Scientist: The target is a cation transport ATPase from Spirochaetaceae, perhaps only one domain of it. Its sequence is: MNNERTTAILDVDGATCTSCVYTIEHVGKRIKGVNDVYVDRASHQIQLDYDGNPDTVEKLITVVQRIGYNARLQQ
The starting antibody, heavy and light variable domains, is: VH: QVQLQQSGAEVMKPGASVKISCKGTGYTFTYYITEWVKQRPGHGLERIGEIFPEFGFTNYNEKFRGKATFTADKSSKTAYMQLSSLTSEDSAVYYCARKIPPLSIIIYWGQGTSVTVSS VL: DVLMTQTPLSLPVSLGDQASISCRSSQSLLGSDGNSEFEWYLQKPGQSPKLLIYKASNRASGVPDRFSGSGSGTDFTLKISRVEAEDLGVYYCFQTYELPATFGGGTKLEIK

Predicted complex (target, then binder):
């Protein structure tokens, strides 16, 4: 339906382990409306390529919270 | 008190399948990743993979792809591992364990389930 | 896969001795936060494994002060200052830096 692609940056509180990165990226990619998720451990940020729906962002934040980190939308 | 209670020992024939259960109590089962670990005598510990029930996520060590299959039943708070096409190399003690955030470390272990494959 | 090599395979001791167990990884486990993604586990006879040390040097809750972890990157050491009977069993190192997460082969701490 909507083919728009939007990029968002989320800031993550704290360091992430390699298995945490893997889980965030792979679980995140399965969220409806997500095209890609990339976790940059060095900058403590998540790049989200998605459909622009705020609910999609909130679902990703929930995944991050379940793993034990806090994330919030930059901007 | 967090507890992981595994199903009992299994004696199986080659070629069969077995399903091991791991019931988690004392915590919100779906919020936590369950790990599966194999221990053969003389081979130490091997991580098989994990399941994240809330999101239906599974991740397998490539060595066990096609051998192990993870599922979970949210209502019964139980994780399952099925082992298919059993051989003598599958004879081992299998553990489930729960990761905890934020360190993604493993604190809580089940008591282990012995699987013996013999003809 | 990251290979974790433990030495020695067996460590016979008398009660009250100091003990030292080494683990070497085939690649650096040092994360961007300056911590190594490295753990020590103890499996006592007939029991499930239990976490002793995480991030190379942090004792898990309830682990006695006689256990200490050190090292960074590729070389890690677990020391026990005064071995007690409850310390006997097999010690495993474990890395979570790269998937698949892998254990070392184990070091059996046993009485002479």
């Amino acid at each position: 339906m909507n083919n728009e692609r939007t990029t968002a940056i989320l800031d993550v509180d704290g360091a992430t382990c390699t298995s945490c990165v893997y889980t965030i990226e792979h679980v995140g990619k399965r969220i409806k409306g997500v095209n890609d998720v990339y976790v940059d451990r060095a900058s403590h940020q998540i790049q989200l390529d998605y459909d622009g729906n705020p609910d999609t962002v909130e679902k990703l934040i929930t995944v991050v919270q379940r793993i034990g980190y806090n994330a919030r939308l930059q901007q | 008190q967090v507890q992981l209670q595994q199903s009992g020992a299994e004696v199986m024939k080659p070629g069969a399948s077995v399903k091991i259960s791991c019931k988690g109590t004392g915590y919100t089962f779906t919020y936590y990743i369950t790990e599966w670990v194999k221990q053969r005598p003389g081979h130490g510990l091997e991580r098989i993979g994990e399941i994240f029930p809330e999101f239906g996520f599974t991740n397998y060590n490539e060595k066990f792809r096609g051998k192990a299959t993870f599922t979970a039943d949210k209502s019964s708070k139980t994780a399952y591992m099925q082992l298919s096409s059993l051989t003598s190399e599958d004879s081992a003690v299998y553990y489930c364990a729960r990761k905890i955030p934020p360190l993604s470390i493993i604190i809580y272990w089940g008591q282990g389930t012995s699987v013996t494959v013999s003809s | 896969d990251v290979l974790m090599t433990q030495t020695p395979l067996s460590l016979p001791v008398s009660l009250g001795d100091q003990a030292s167990i080494s683990c070497r990884s085939s690649q650096s486990l040092l994360g961007s936060d300056g911590n190594s993604e490295f753990e020590w586990y103890l499996q006592k006879p007939g029991q499930s494994p239990k976490l002793l040390i995480y991030k190379a040097s942090n004792r898990a809750s309830g682990v006695p002060d006689r256990f200490s972890g050190s090292g960074s990157g590729t070389d890690f050491t677990l020391k026990i200052s005064r071995v007690e009977a409850e310390d006997l069993g097999v010690y495993y190192c474990f890395q979570t830096y790269e998937l698949p997460a892998t254990f070392g082969g184990g070091t059996k701490l046993e009485i002479k």
Everything said here about structure or binding is computed, and none of it is measured. Numbering is sequential along each chain; H: and L: mark the antibody's residues, and residues without a prefix are the target's. Suppose someone swapped in H:Y31S together with H:P102G. Would that be an upgrade for binding?

Colleague: No, a predicted downgrade. H:Tyr31, in CDR-H1, packs against Arg66 in the starting model, and H:Pro102, in CDR-H3, lies lightly against Gly68. With serine and glycine there, neither position has a contact the model can place with confidence. Both replacements are smaller, so lost contact surface is a plausible reason, but the pair can't be split into separate effects. The starting antibody remains the parent sequence.

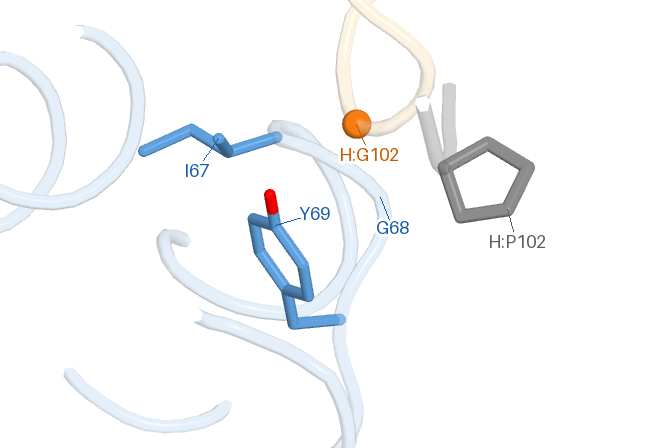
Close-up of H:P102G beside the target's Ile67, Gly68 and Tyr69, with the old side chain in gray, the new one in orange and the target's residues in blue. Dashes in these pictures mark polar contacts in a single prediction; the text follows the consensus of the predictions, so the two can differ.

Scientist: What's the likely effect of H:T58S on that same parent sequence?

Colleague: Likely no real change in binding. H:Thr58 is in CDR-H2 and has no lasting contact with the target, and neither does the serine. Serine keeps the hydroxyl and drops only a methyl group, so a small effect is unsurprising. Nearby, H:Phe52 picks up packing on Ile67, and the backbone of H:Phe55 gains a hydrogen bond to Arg30, yet the predicted ranking hardly moves. The parent sequence stays as it is.

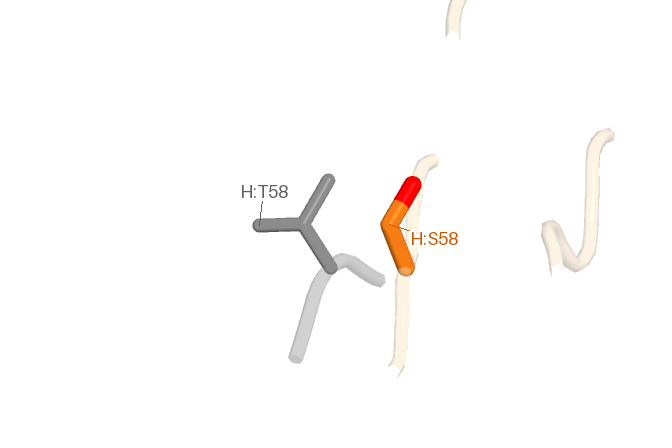
Close-up of H:T58S, where no target residue is close enough to be drawn.

Scientist: Is H:I33V likely to be harmful to binding?

Colleague: No, likely neutral. This CDR-H1 position makes no steady target contact as isoleucine or as valine. Both side chains are greasy and branched, and they differ by one carbon, so the candidate probably asks little of the interface. H:Phe52 again gains packing on Ile67, while a backbone hydrogen bond to Arg30 moves from H:Gly56 to H:Phe55. The parent sequence is unchanged.

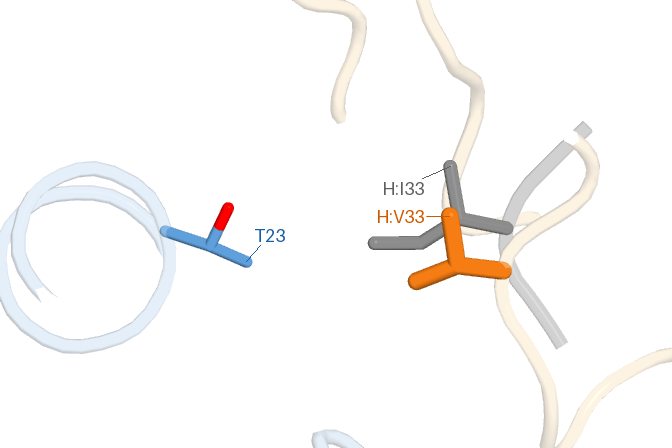
Close-up of H:I33V with the target's Thr23.

Scientist: Is there any binding benefit from L:A101F?

Colleague: Yes, a predicted benefit. L:Ala101 sits in CDR-L3 and has no steady contact with the target. Phenylalanine there packs on Thr18 and Ser19. The likely reason is size: the broad ring covers a patch that alanine's single methyl group leaves bare. This is a lone substitution, so the predicted gain belongs to it. L:A101F joins the parent sequence.

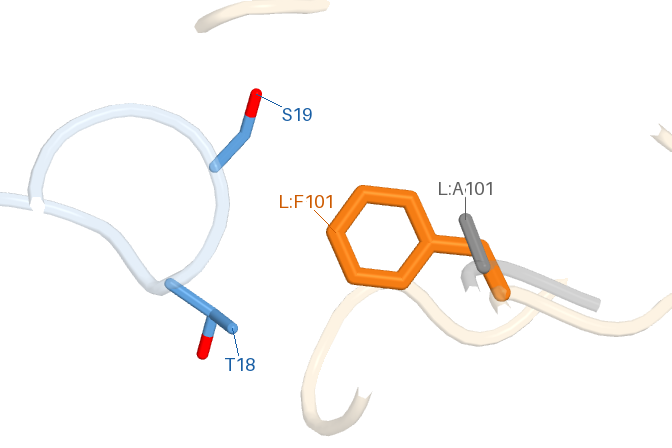
Close-up of L:A101F with the target's Thr18 and Ser19.

Scientist: With L:Phe101 in place, suppose someone swapped in H:Y31D and H:S104N. Would that be an upgrade?

Colleague: No, a downgrade by prediction. H:Asp31 still packs on Arg66 and adds a salt bridge to it, which sounds helpful. But H:Glu54 already has a salt bridge with that arginine, and it loses its packing there. In CDR-H3, H:Ser104 lightly touches Cys17; the larger asparagine only skims Cys17, Ser19, Cys20 and Ile67. One inference is that a second acid beside H:Glu54 adds repulsion and little new attraction. The two substitutions aren't separated, so the blame can't be assigned. Neither is kept.

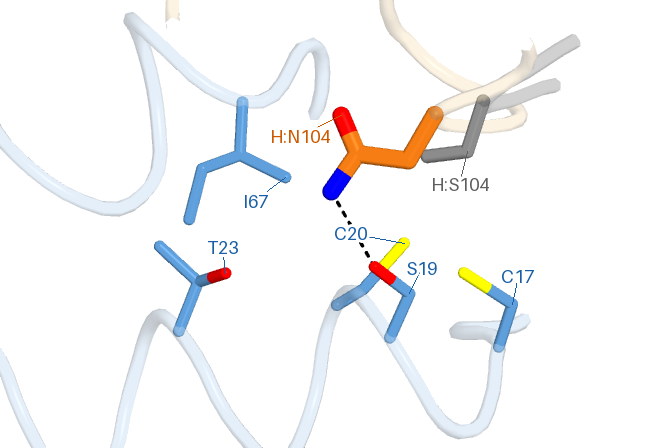
Close-up of H:S104N with the target's Cys17, Ser19, Cys20, Thr23 and Ile67.

Scientist: What's the likely effect of H:E54D?

Colleague: Likely a large loss in binding. H:Glu54, in CDR-H2, packs on Arg66 and forms a salt bridge with it. Aspartate carries the same negative charge on a side chain one carbon shorter, and the model can't place it confidently against the target. Charge alone therefore seems insufficient, and reach probably matters too. The parent sequence keeps its glutamate.

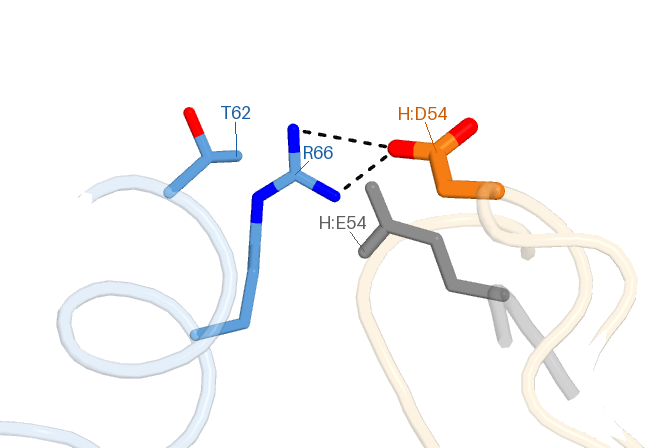
Close-up of H:E54D with the target's Thr62 and Arg66.

Scientist: Are H:F57V and H:P102K, made together, likely to be harmful?

Colleague: No, likely beneficial. In CDR-H2, H:Phe57 packs on Tyr22, Thr23, His26 and Val27; the smaller valine keeps only Tyr22 and Thr23. In CDR-H3, H:Pro102 packs on Tyr69, and lysine retains that packing while its side chain adds a hydrogen bond to the backbone of Gly68.

Elsewhere, H:Glu50 gains a hydrogen bond to Ser19, and H:Phe55 packs on Thr23 and Ile67. Against that, H:Phe52 loses Arg66, L:Glu37 loses a salt bridge with Arg41, and L:Phe101 loses Ser19. Lysine's new polar contact may help, but the candidate doesn't show which substitution earns the gain. Both enter the parent sequence.

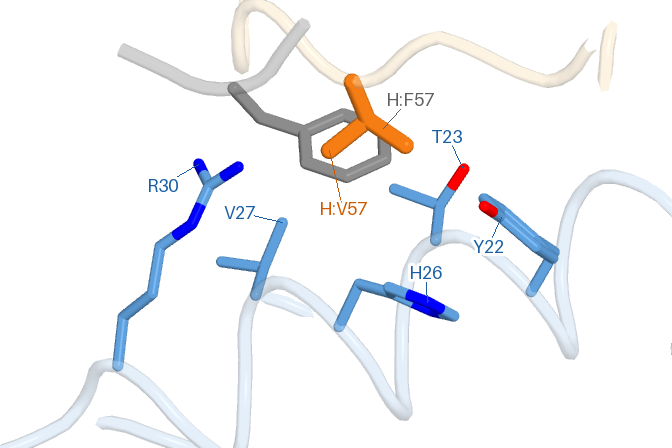
Close-up of H:F57V with the target's Tyr22, Thr23, His26, Val27 and Arg30.

Scientist: On this updated parent sequence, is there any binding benefit from H:S104D?

Colleague: No benefit and no harm, by prediction. H:Ser104 packs on Cys17. Aspartate keeps that contact, and its side chain adds hydrogen bonds to Ser19, at both the backbone and the side chain. H:Val57 also gains Val27, while H:Phe55 gives up Ile67. The extra bonds look attractive, but a charged group must shed water to make them, and that cost may cancel the gain. Serine stays.

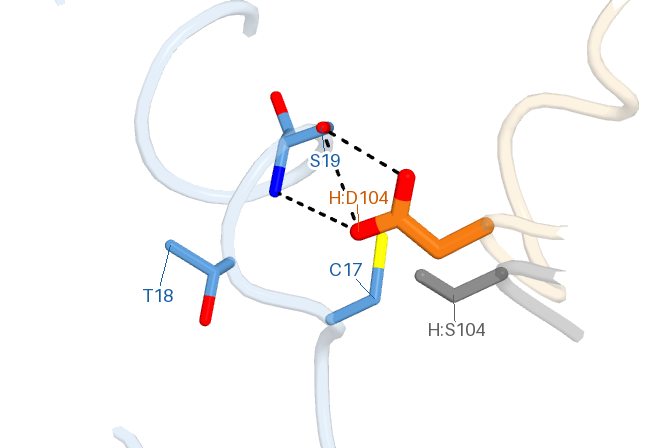
Close-up of H:S104D with the target's Cys17, Thr18 and Ser19.

Scientist: And suppose someone swapped in H:T58I. An upgrade?

Colleague: No, more of a wash in the predictions. In the current parent sequence, position 58 does contact the target, through a backbone hydrogen bond to Tyr22. Isoleucine keeps it, because that bond doesn't use the side chain. Trading a hydroxyl for a greasier group therefore changes little, much as serine did here earlier. Threonine stays.

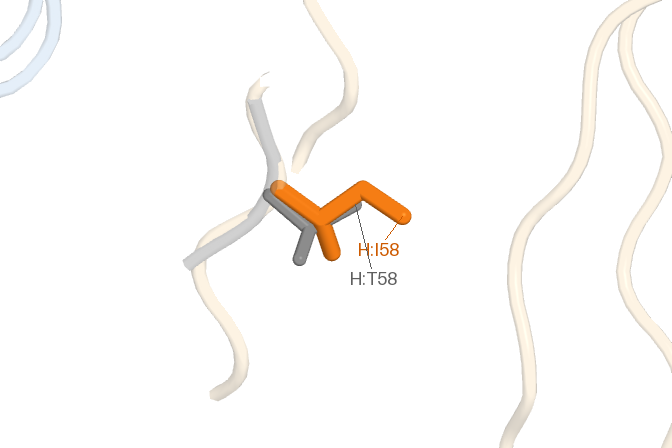
Close-up of H:T58I, where no target residue is close enough to be drawn.

Scientist: What's the likely effect of H:S104D combined with L:T96Y?

Colleague: Likely no real change. This time H:Asp104 only grazes Ser19, without the hydrogen bonds modelled when it was made alone, so those bonds look unreliable. In CDR-L3, the backbone of L:Thr96 hydrogen-bonds to Thr18; with tyrosine that bond is gone and only a light touch on Thr18 remains.

There are offsetting gains: H:Lys102 packs on Gly68, L:Phe101 packs on Ser19, and L:Glu37 has its salt bridge with Arg41. H:Phe55 loses Ile67. Gains and losses may roughly balance, and the parent sequence doesn't change.

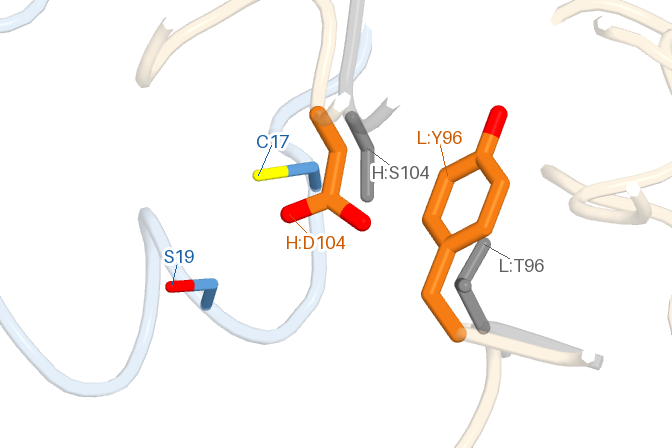
Close-up of H:S104D, from the candidate that also carries L:T96Y, with the target's Cys17 and Ser19.

Scientist: Is H:N59L likely to be harmful?

Colleague: Yes, likely harmful. H:Asn59, in CDR-H2, packs on Tyr22. Leucine packs on both Tyr22 and Ser19, so its own contacts grow. Around it, though, H:Glu50 loses its hydrogen bond to Ser19, the backbone of H:Thr58 loses its bond to Tyr22, and L:Leu99 no longer packs on Tyr22. H:Lys102 and L:Phe101 gain packing on Gly68 and Ser19, respectively. The likely lesson is that added greasy contact doesn't repay the lost polar ones. Asparagine stays.

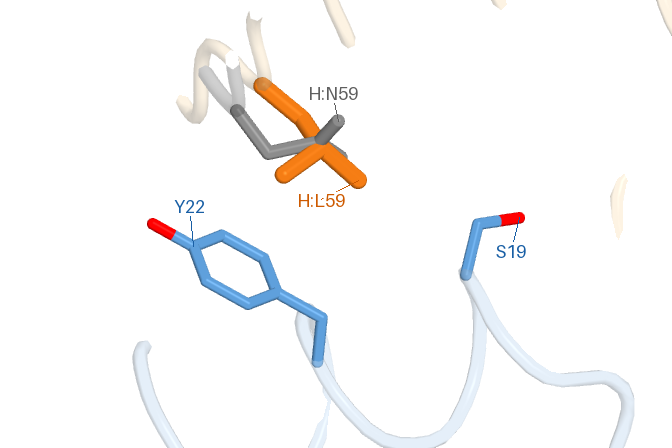
Close-up of H:N59L with the target's Ser19 and Tyr22.

Scientist: Is there any binding benefit from H:I33Y?

Colleague: Yes, a predicted benefit. H:Ile33 only brushes Ser19. Tyrosine packs on Ser19, and its side chain hydrogen-bonds to the Ser19 backbone and to Thr23. H:Val57 also gains Val27, while H:Phe52 and H:Phe55 lose Thr23, and H:Phe55 loses Ile67. Tyrosine probably suits this polar spot because it brings both an aromatic ring and a hydroxyl. The substitution stands alone, so the gain is its own, and it is carried forward.

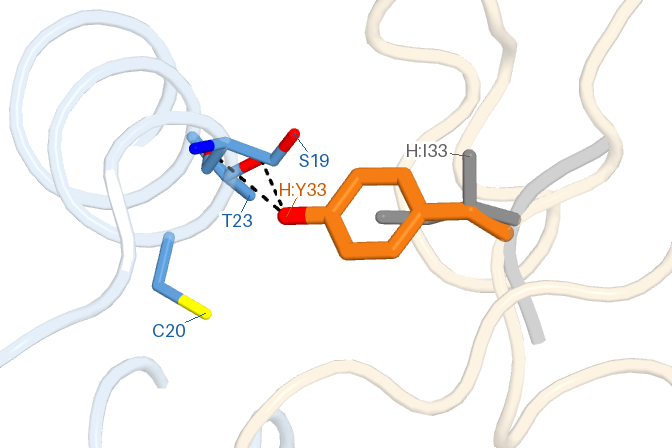
Close-up of H:I33Y with the target's Ser19, Cys20 and Thr23.

Scientist: Now that H:Tyr33 is in the parent sequence, would H:Y31L be an upgrade?

Colleague: No, it's a predicted wash. In this parent sequence H:Tyr31 no longer has a steady target contact, and leucine makes only a faint one with Arg66. With little to lose, little changes. The earlier losses involving position 31 came with second substitutions, so they don't prove that tyrosine is needed. It stays anyway.

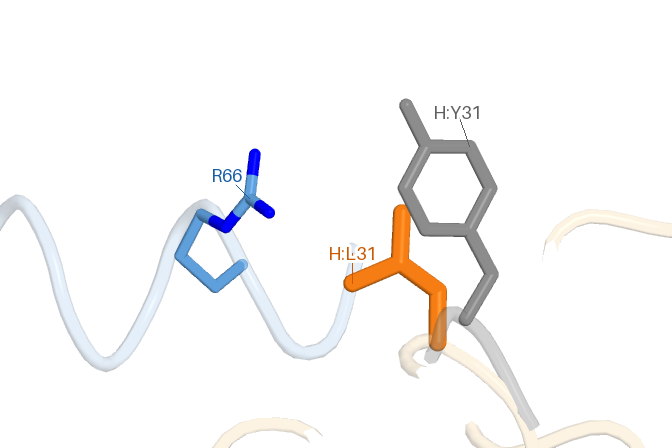
Close-up of H:Y31L with the target's Arg66.

Scientist: What's the likely effect of H:E54W with H:K102D?

Colleague: Likely a loss in binding. H:Trp54 packs on Arg66 but can't replace glutamate's salt bridge. H:Asp102 merely skims Ala15, Cys17 and Tyr69, where lysine packs firmly on Tyr69. H:Tyr31 gains a hydrogen bond to Arg66, but H:Val57 loses Val27, L:Ser32 loses a hydrogen bond to His44, and L:Asp33 loses Ala15. Losing the negative charge opposite Arg66 is a likely contributor, though the pair hides each share. Both substitutions are dropped.

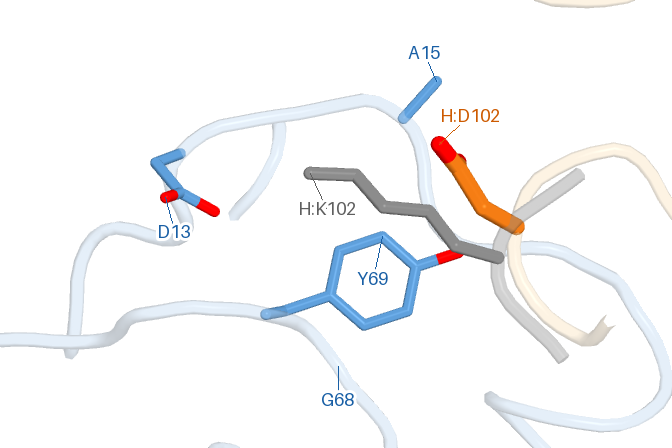
Close-up of H:K102D with the target's Asp13, Ala15, Gly68 and Tyr69.

Scientist: Is H:Y33M likely to be harmful?

Colleague: Yes, likely very harmful. Methionine still packs on Ser19, but the side-chain hydrogen bonds to the Ser19 backbone and to Thr23 disappear, since methionine has no hydroxyl to make them. On the light chain, L:Thr96 loses its backbone bond to Thr18, and L:Phe101 loses its packing there. H:Val57 also loses Val27. H:Phe52 and H:Phe55 regain Thr23, and H:Phe55 regains Ile67, without rescuing the prediction. Tyrosine stays.

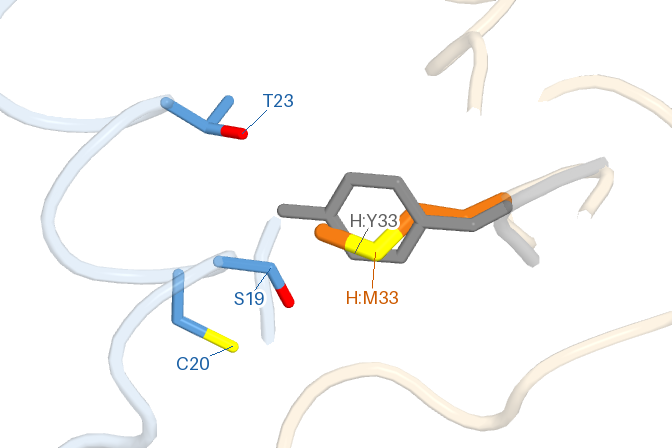
Close-up of H:Y33M with the target's Ser19, Cys20 and Thr23.

Scientist: So which design stands as the best overall?

Colleague: The parent sequence carrying L:A101F, H:F57V, H:P102K and H:I33Y. It is predicted to bind far better than the starting antibody, and its modelled interface is confident. The sequence is: VH: QVQLQQSGAEVMKPGASVKISCKGTGYTFTYYYTEWVKQRPGHGLERIGEIFPEFGVTNYNEKFRGKATFTADKSSKTAYMQLSSLTSEDSAVYYCARKIPKLSIIIYWGQGTSVTVSS VL: DVLMTQTPLSLPVSLGDQASISCRSSQSLLGSDGNSEFEWYLQKPGQSPKLLIYKASNRASGVPDRFSGSGSGTDFTLKISRVEAEDLGVYYCFQTYELPFTFGGGTKLEIK

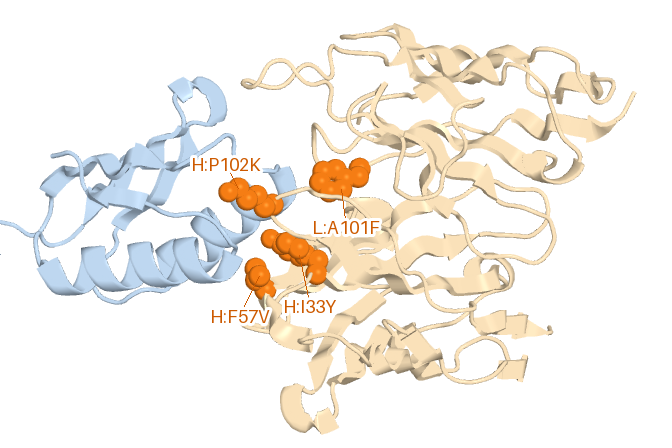
The whole final complex, with the target in pale blue, the binder in pale orange and the side chains that differ from the start as orange spheres.

Scientist: What does this target want from a binder?

Colleague: The predictions favor three well-matched areas. Around Ser19 and Thr23, they favor a tyrosine at H:33, which combines packing with hydrogen bonds; valine does nothing for the original isoleucine, and methionine in place of tyrosine is costly. At Arg66, they favor an acid with glutamate's length at H:54. Aspartate appears too short, and tryptophan lacks the charge, though it was tried only alongside H:K102D. Beside Thr18, they favor a large aromatic ring at L:101.

H:Asn59 is best left alone, since leucine adds packing but disturbs its polar neighbors. Valine at H:57 and lysine at H:102 are favored as a pair, with their separate shares unknown. Near Gly68 and Tyr69, lysine offers both packing and polar contact.

Other positions look forgiving: H:58 touches the target through its backbone, and H:104 accepts aspartate without a predicted gain. H:31 tolerates leucine in the later parent sequence. What to avoid is shortening the acid at Arg66, crowding a second acid beside it, or trading hydrogen bonds for greasy contact. A longer list of contacts doesn't by itself predict a better binder.